# An antibody Fv against a Schlafen AlbA-2 domain-containing protein

The starting design was an antibody Fv that sat across a strand and the N-terminal loop of its target, a Schlafen AlbA-2 domain-containing protein from the Bacteroidota/Chlorobiota group. Every structure and every change in binding described here was computed, not measured.

Target: MPFSFDLNSQGYLKKRESFDLEYKQNFQLGDNLLKYIKTMVGMANNRGGEIVFGIKDSLHIPLGMTNNKFISTDPKTIDAKIREYFEPSLKWEAKEIEFEGKTFGLISVREAQEKPVL

Starting design: VH: QVQLVQSGAEVKKPGSSVKVSCKASGGSISNFGISWVRQAPGQGLEWMGGIHPSKDILNYAQKFQGRVTITADESTSTAYMELSSLRSEDTAVYYCAREDKVDWSIFFGVWGQGTTVTVSS VL: QSVLTQPPSVSEAPRQRVTISCSGSSSNIGSNGANWYQQLPGKAPKLLIYYNNFRASGVSDRFSGSKSGTSASLAISGLQSEDEADYYCAATDSSLNSIVFGGGTQLTVL

Computed backbone of the complex, before any changes:
């Protein structure tokens, strides 16, 4: 089941992180981007998955992103970085979500047709 | 959690105007859009327009252009919809709803309880 | 006439599965996906599914959504009497700069 804002009575996300779902507070470039890309490759080599930006700490609080790096980064820049380190390329997309006046980023990764992606 | 509470039911004569309020609690309407949707008795849902104060967005459905006015008072966290030149076919339940979105696709995450407006002679 | 086309009614037995279709165009469902609302008698609509297949908070996993081209579908499994309601699809329409709704589908559980 894809990510959704399924919240408990305290307003925290019910769905926990797993092999196919990872939460981060903010999107960052540099070394952090490489970490996200490794996660994406791992998801592609499994059954696909999602990385959600805007979720805080172990209680999974949907606070929203506090910077604009995700929104301002062209997905082609990310795709070029993936192709620089890994083959074959991934099937993935980026989306912006506005929910309760807060902004979230979503990266969705499809299961790879040819595995492993190295 | 954001909740939307609307003003009470209204009975109006043809040719008059009605102004329905929608107060947000648990959040500020400065931070999200509010849409207005109506439903005539036994009929479906019909979008009328919406406002997003912080993005300076205001849109009206073509059908209501010229008769509907949507405003927001950020200091009271209240949106308003005013419909003028009322006719009997404007008898409906009027809903406000919080706009959320994915990319450019808007959806309504929270709805007000509805305000019944009856237009009769 | 509704911009999005839904069957006026559907029915199915308890514990079975039903699907409700929604036909749109490239300017609405095709470009922007579809959302689904449940309306119980005398109540305000309630969000079930947004952007094709995202489930809203508190909505049972018996509800699921999908999109194919310019059409969307809502599936309800394990039907219960509490599911008797009107169901509306909706979408952002880029050419009309508007939110458009289907005409609604009345679900009966028999």
């Amino acid at each position: 089941m894809p990510f959704s804002f399924d919240l408990n009575s305290q307003g925290y996300l019910k769905k926990r992180e797993s092999f196919d779902l990872e939460y981060k507070q903010n999107f960052q470039l540099g070394d952090n981007l490489l970490k996200y890309i490794k996660t994406m490759v791992g998801m592609a080599n499994n059954r696909g998955g999602e990385i959600v930006f805007g979720i805080k700490d172990s209680l999974h609080i949907p606070l929203g992103m506090t910077n604009n790096k995700f929104i301002s980064t062209d997905p082609k820049t990310i795709d070029a970085k993936i192709r620089e380190y890994f083959e074959p390329s991934l099937k993935w997309e980026a989306k912006e979500i506005e929910f309760e006046g807060k902004t979230f980023g979503l990266i969705s990764v499809r299961e790879a047709q040819e595995k492993p992606v190295l | 959690q954001v909740q939307l509470v609307q003003s009470g039911a209204e009975v109006k004569k043809p040719g008059s105007s009605v102004k329905v309020s929608c107060k947000a609690s648990g959040g500020s309407i400065s931070n999200f859009g509010i849409s207005w949707v109506r439903q005539a008795p036994g009929q479906g849902l019909e979008w009328m327009g919406g406002i997003h104060p912080s993005k300076d967005i205001l849109n009206y459905a073509q059908k209501f252009q010229g008769r509907v006015t949507i405003t927001a008072d950020e200091s009271t966290s209240t949106a308003y919809m005013e419909l003028s030149s009322l006719r009997s076919e404007d008898t409906a339940v009027y809903y406000c709803a919080r706009e959320d979105k994915v990319d450019w696709s808007i959806f309504f995450g929270v709805w007000g309880q509805g305000t019944t407006v009856t237009v009769s002679s | 006439q509704s911009v999005l086309t839904q069957p006026p009614s559907v029915s199915e037995a308890p514990r079975q599965r039903v699907t409700i279709s929604c036909s749109g165009s490239s300017s609405n469902i095709g470009s922007n996906g579809a959302n689904w609302y449940q309306q119980l008698p005398g109540k305000a609509p309630k969000l079930l599914i947004y952007y094709n297949n995202f489930r809203a908070s508190g909505v049972s996993d018996r509800f699921s959504g999908s999109k194919s081209g310019t059409s969307a579908s809502l599936a309800i499994s394990g039907l219960q009497s509490e599911d008797e309601a009107d169901y509306y699809c909706a979408a952002t329409d880029s050419s009309l700069n508007s939110i458009v709704f289907g005409g609604g589908t009345q679900l009966t559980v028999l």

H: and L: mark the binder's heavy and light chains, and unprefixed residues are the target's. Numbering is sequential along each chain.

CDR-H3 lay along the strand, where H:Lys101 and H:Asp103 formed backbone hydrogen bonds with Glu98 and Glu96. Salt bridges joined H:Lys55 to Glu98 and H:Arg98 to Glu100. CDR-L2 met the N-terminal loop and also reached Lys95.

## H:F32L and L:R55P

In the H:F32L, L:R55P candidate, the predicted bond with the target was stronger than in the starting design. In CDR-H1, H:Phe32 had only grazed Glu100 and Gly101, whereas leucine settled against Glu100. In CDR-L2, proline rested against Ser4, where arginine had made a backbone hydrogen bond. Closer packing may have outweighed the loss of contact between H:Val102 and Ile97, though neither mutation could be credited alone. Both were carried forward.

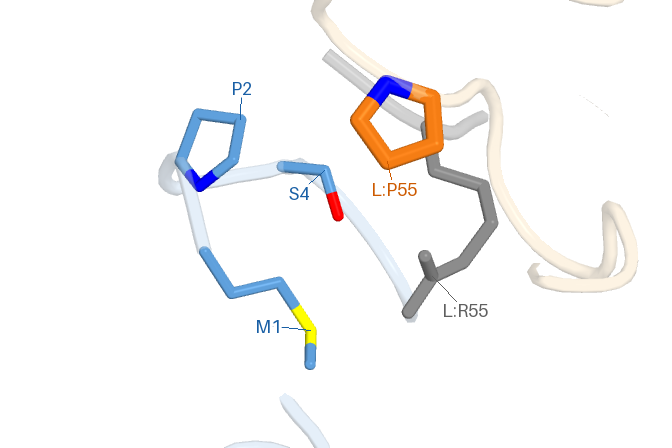
L:R55P beside Met1, Pro2 and Ser4, with the old side chain gray, the new one orange and target residues blue. The close-ups each come from a single predicted structure, whose polar contacts are dashed; only those that persist from model to model count as bonds in the text.

## H:D100K, H:K101L and L:N53K

Following H:D100K, H:K101L and L:N53K, predicted affinity fell sharply relative to the running best. In CDR-H3, H:Asp100 had touched Phe99 and hydrogen-bonded to the Glu100 backbone, while H:Lys101 had a salt bridge to Glu98. L:Asn53 in CDR-L2 had merely brushed Pro2. The candidate could not be placed reliably, so disrupted CDR-H3 pairing was only a plausible explanation.

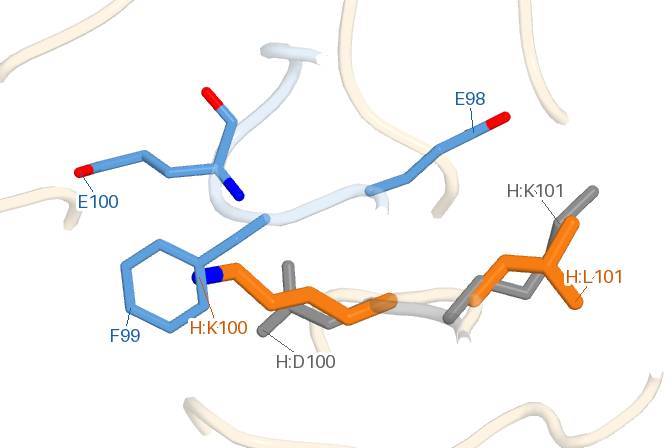
H:K101L and H:D100K overlaid on the earlier pose, near Glu98, Phe99 and Glu100.

## H:N31F, L:Y50W and L:Y51F

Together, H:N31F, L:Y50W and L:Y51F appeared beneficial to predicted binding, and all were kept. The framework residue L:Tyr50 had skimmed the N-terminal loop, but tryptophan pressed against Phe3, Phe5 and Ile97. Its larger ring plausibly covered this hydrophobic patch better. H:Phe31 in CDR-H1 still hardly reached Gly101, and L:Phe51 stayed against Lys95. Elsewhere, H:Phe107 gained contact with Phe99, and L:Phe54 with Phe3 and Glu50, while H:Lys101 lost its salt bridge.

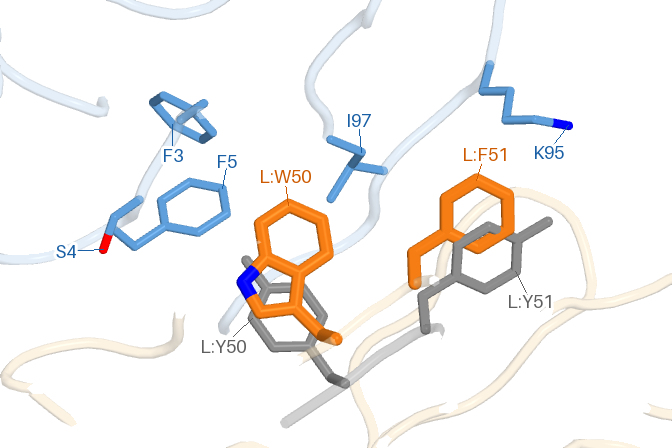
L:Y50W and L:Y51F with Phe3, Phe5, Lys95 and Ile97.

## L:W50Y and L:P55R

Under the reversions L:W50Y and L:P55R, computed affinity moved downward. Tyrosine gave up tryptophan's close packing, and arginine lost proline's contact with Pro2. H:Phe107 also left Phe99, and H:Asp103 lost a salt bridge to Lys95. The bridge from H:Lys101 to Glu98 returned, but apparently could not compensate.

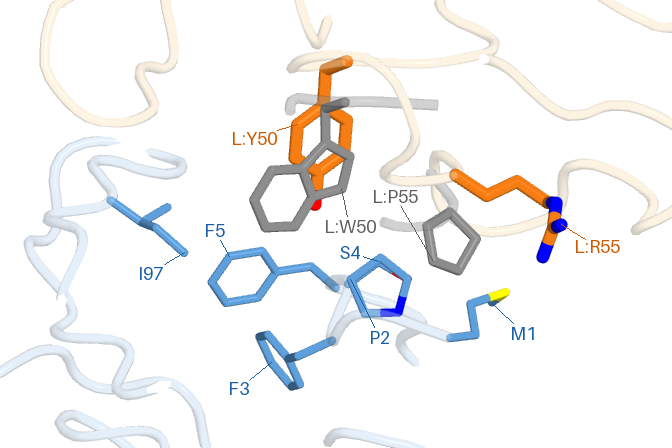
L:P55R and L:W50Y with Met1 through Phe5 and Ile97.

## H:F107G and L:P55D

Checked in silico, H:F107G with L:P55D looked like a major downgrade. H:Phe107 in CDR-H3 had leaned on Phe99, and L:Pro55 on Met1 and Pro2. No dependable pose emerged, but removing an aromatic ring or putting a charge beside nonpolar residues could each have been costly.

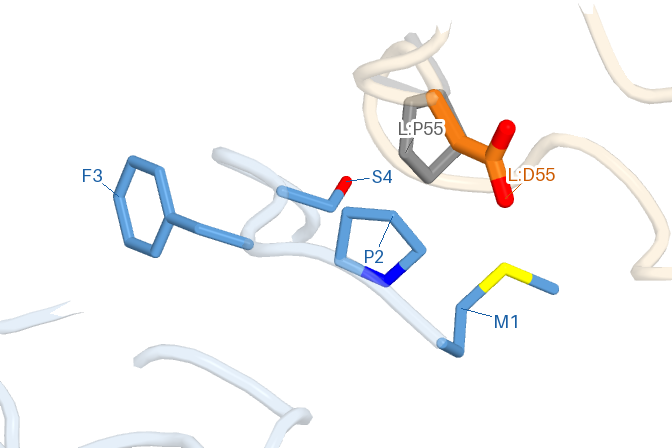
L:P55D overlaid on the earlier pose, beside Met1 through Ser4.

## H:L32F and L:F51Y

In the H:L32F, L:F51Y candidate, the modelled bond with the target was stronger than in the running best, so both reversions were kept. The restored hydroxyl let L:Tyr51 hydrogen-bond to Lys95 while still lying against it. That may have outweighed the looser contact of H:Phe32 with Glu100 and a lost hydrogen bond between L:Ser57 and Asp6.

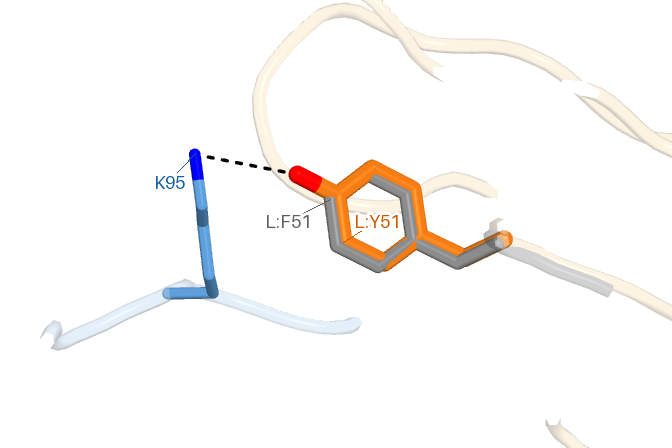
L:F51Y beside Lys95.

## H:F32L, H:R98K and L:Y51L

Following H:F32L, H:R98K and L:Y51L, expected affinity decreased steeply, and the pose became uncertain. Leucine could not offer the hydrogen bond from L:Tyr51 to Lys95. Lysine kept the charge of H:Arg98, at the base of CDR-H3, but perhaps lacked the geometry to pair with Glu100. H:Leu32 had been tolerated earlier, making it a less likely cause.

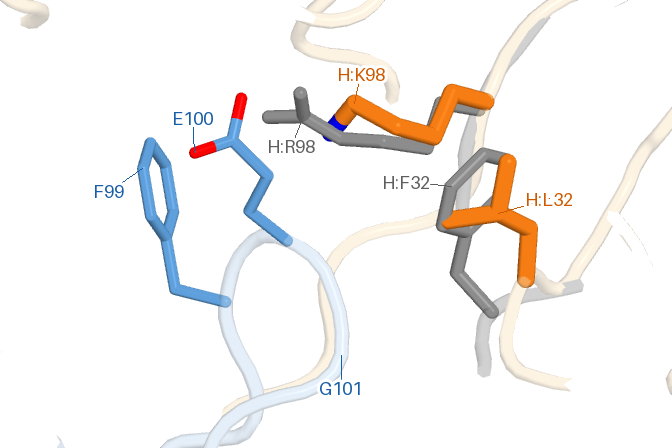
H:R98K and H:F32L overlaid on the earlier pose, near Phe99, Glu100 and Gly101.

## L:N53Y, L:F54I and L:S57N

The CDR-L2 mutations L:N53Y, L:F54I and L:S57N appeared highly detrimental to predicted binding. L:Phe54 had nestled among Pro2, Phe3, Glu50 and Leu106, whereas isoleucine met Met1 and Ser4. L:Tyr53 reached Met1, and L:Asn57 traded serine's contact with Asp6 for a hydrogen bond to the Leu7 backbone. L:Trp50 and L:Pro55 lost contacts too, suggesting a wider disturbance along the N-terminal loop.

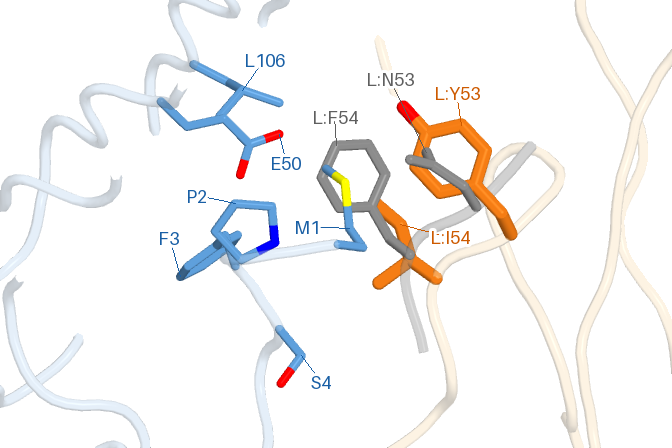
L:F54I and L:N53Y with Met1 through Ser4, Glu50 and Leu106.

## H:R98L, H:V102T and L:W50M

Under H:R98L, H:V102T and L:W50M, modelled affinity moved far downward, leaving no trustworthy pose. Leucine removed the charge facing Glu100, threonine added polarity where H:Val102 in CDR-H3 had touched Lys95, and methionine replaced the ring covering Phe3, Phe5 and Ile97. Any of these could have contributed.

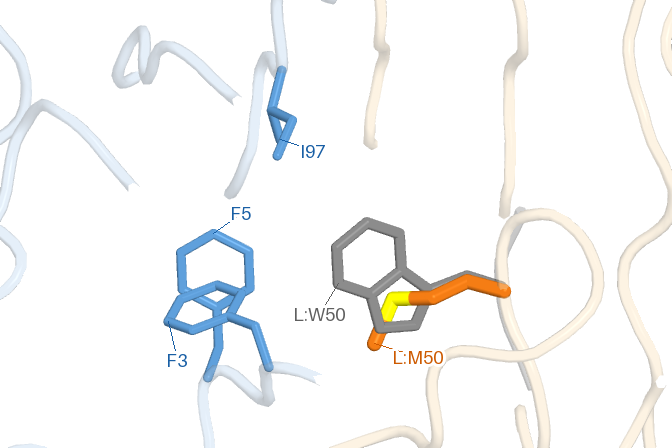
L:W50M overlaid on the earlier pose, with Phe3, Phe5 and Ile97.

## H:R98D

Checked computationally, H:R98D alone looked like a severe downgrade. Arginine had lain against Glu100 and formed a salt bridge with it, whereas the aspartate candidate could not be placed with confidence. A short acidic side chain probably turned attraction into repulsion.

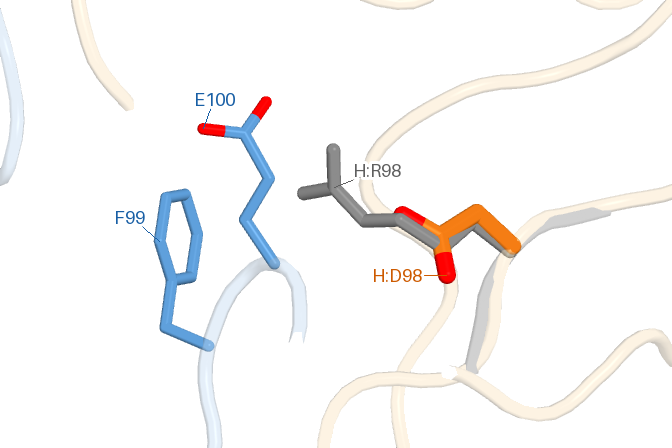
H:R98D overlaid on the earlier pose, beside Phe99 and Glu100.

## H:F32L and H:V102N

In the H:F32L, H:V102N candidate, the predicted bond was far weaker than in the running best, and the pose was unresolved. Because earlier designs had accommodated H:Leu32, suspicion fell on asparagine. Its polar amide may have been a poor substitute for valine against the hydrocarbon stem of Lys95.

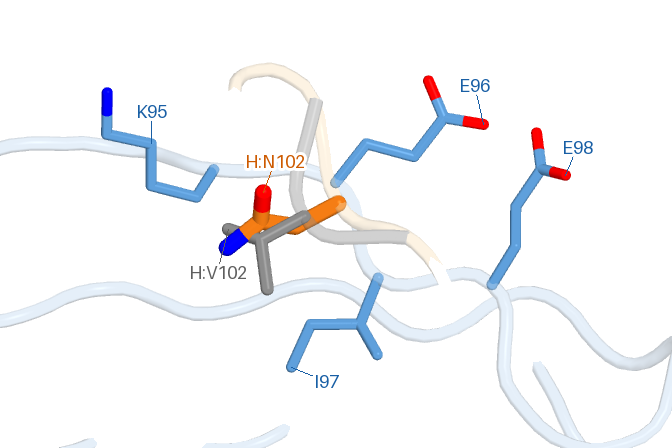
H:V102N overlaid on the earlier pose, along Lys95 through Glu98.

## H:R98E, H:D103E and L:Y51M

Following H:R98E, H:D103E and L:Y51M, computed affinity decreased greatly, with no reliable placement. An acid again replaced the partner of Glu100. Lys95 may have suffered too, since glutamate lengthened its salt-bridge partner H:Asp103, and methionine lacked the hydroxyl of L:Tyr51.

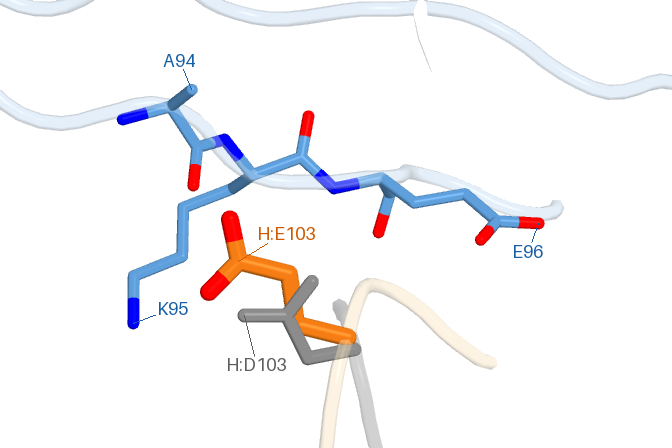
H:D103E overlaid on the earlier pose, near Ala94, Lys95 and Glu96.

## H:W104K

H:W104K appeared beneficial to modelled binding and was carried forward. Neither tryptophan nor lysine at this CDR-H3 position touched the target consistently, so the contacts did not explain the gain.

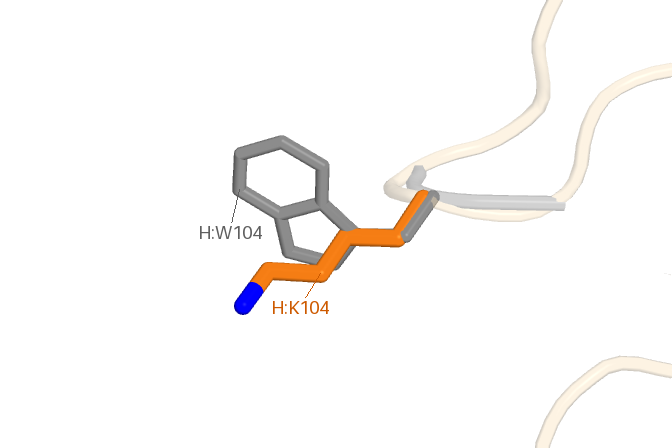
H:W104K, with no target residue near enough to draw.

## L:F54V

Under L:F54V, predicted affinity moved downward. Phenylalanine had fitted against Pro2, Phe3 and Leu106, but valine, like isoleucine before it, met Met1 and Ser4 instead. L:Trp50 also lost Phe3 and Ile97, and H:Phe107 lost Phe99. The ring thus seemed to support packing beyond its own site, which new hydrogen bonds from L:Ser57 did not make up for.

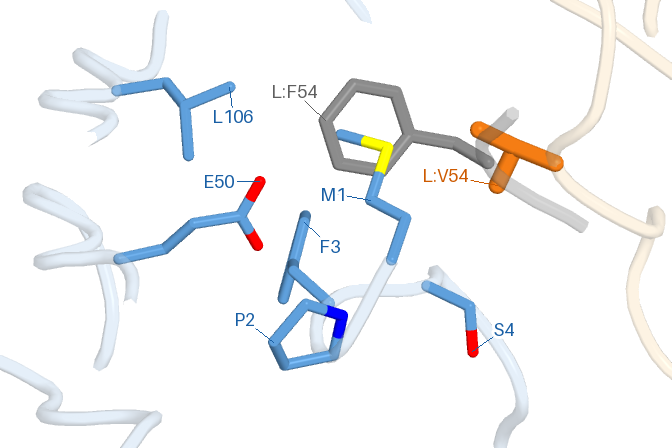
L:F54V with Met1 through Ser4, Glu50 and Leu106.

## H:R98M, H:K101L and L:F54L

Checked in silico, H:R98M, H:K101L and L:F54L looked like a large downgrade. The candidate removed positive charges beside Glu100 and Glu98, along with the ring against Pro2, Phe3 and Leu106. No credible pose remained, and the three effects could not be separated.

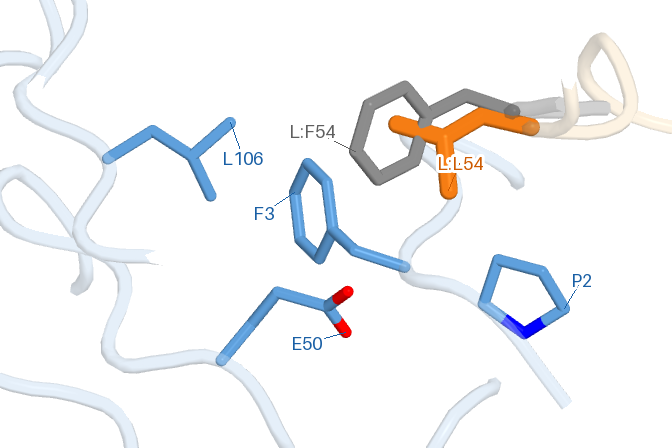
L:F54L overlaid on the earlier pose, among Pro2, Phe3, Glu50 and Leu106.

## What this target wanted

The overall best was the candidate that introduced H:W104K. It also carried H:N31F, L:Y50W and L:R55P, had a confidently modelled interface, and was predicted to bind far better than the start.

Final design: VH: QVQLVQSGAEVKKPGSSVKVSCKASGGSISFFGISWVRQAPGQGLEWMGGIHPSKDILNYAQKFQGRVTITADESTSTAYMELSSLRSEDTAVYYCAREDKVDKSIFFGVWGQGTTVTVSS VL: QSVLTQPPSVSEAPRQRVTISCSGSSSNIGSNGANWYQQLPGKAPKLLIWYNNFPASGVSDRFSGSKSGTSASLAISGLQSEDEADYYCAATDSSLNSIVFGGGTQLTVL

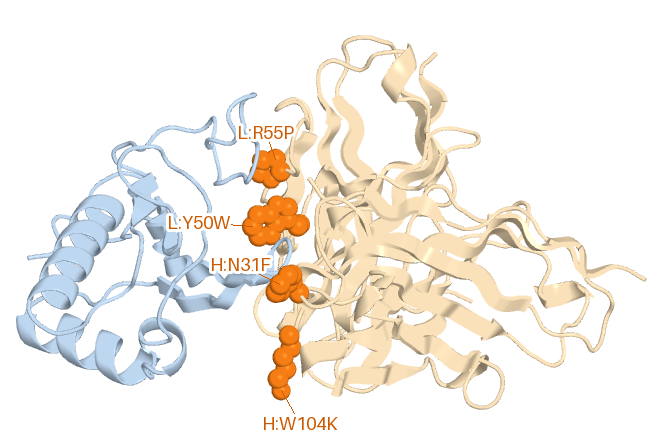
The final complex, with the target pale blue, the binder pale orange and side chains that differ from the start as orange spheres.

Along the strand and the loop beyond it, the predictions favored backbone pairing by H:Lys101 and H:Asp103, flanked by complementary charges: H:Arg98 facing Glu100, H:Lys55 facing Glu98 and H:Asp103 facing Lys95. Lys95 also seemed best served by nonpolar H:Val102 and the hydroxyl-bearing ring of L:Tyr51.

On the hydrophobic surfaces, they favored large aromatics: L:Trp50 on Phe3, Phe5 and Ile97, L:Phe54 on Pro2, Phe3 and Leu106, and H:Phe107 on Phe99, with L:Pro55 beside Pro2. They also preferred H:Lys104 to tryptophan, for no evident reason.

The clearest things to avoid, each tested alone, were an acid in place of H:Arg98 and a small branched side chain in place of L:Phe54. Every other replacement of those two residues also fared poorly in the predictions, though always alongside other mutations.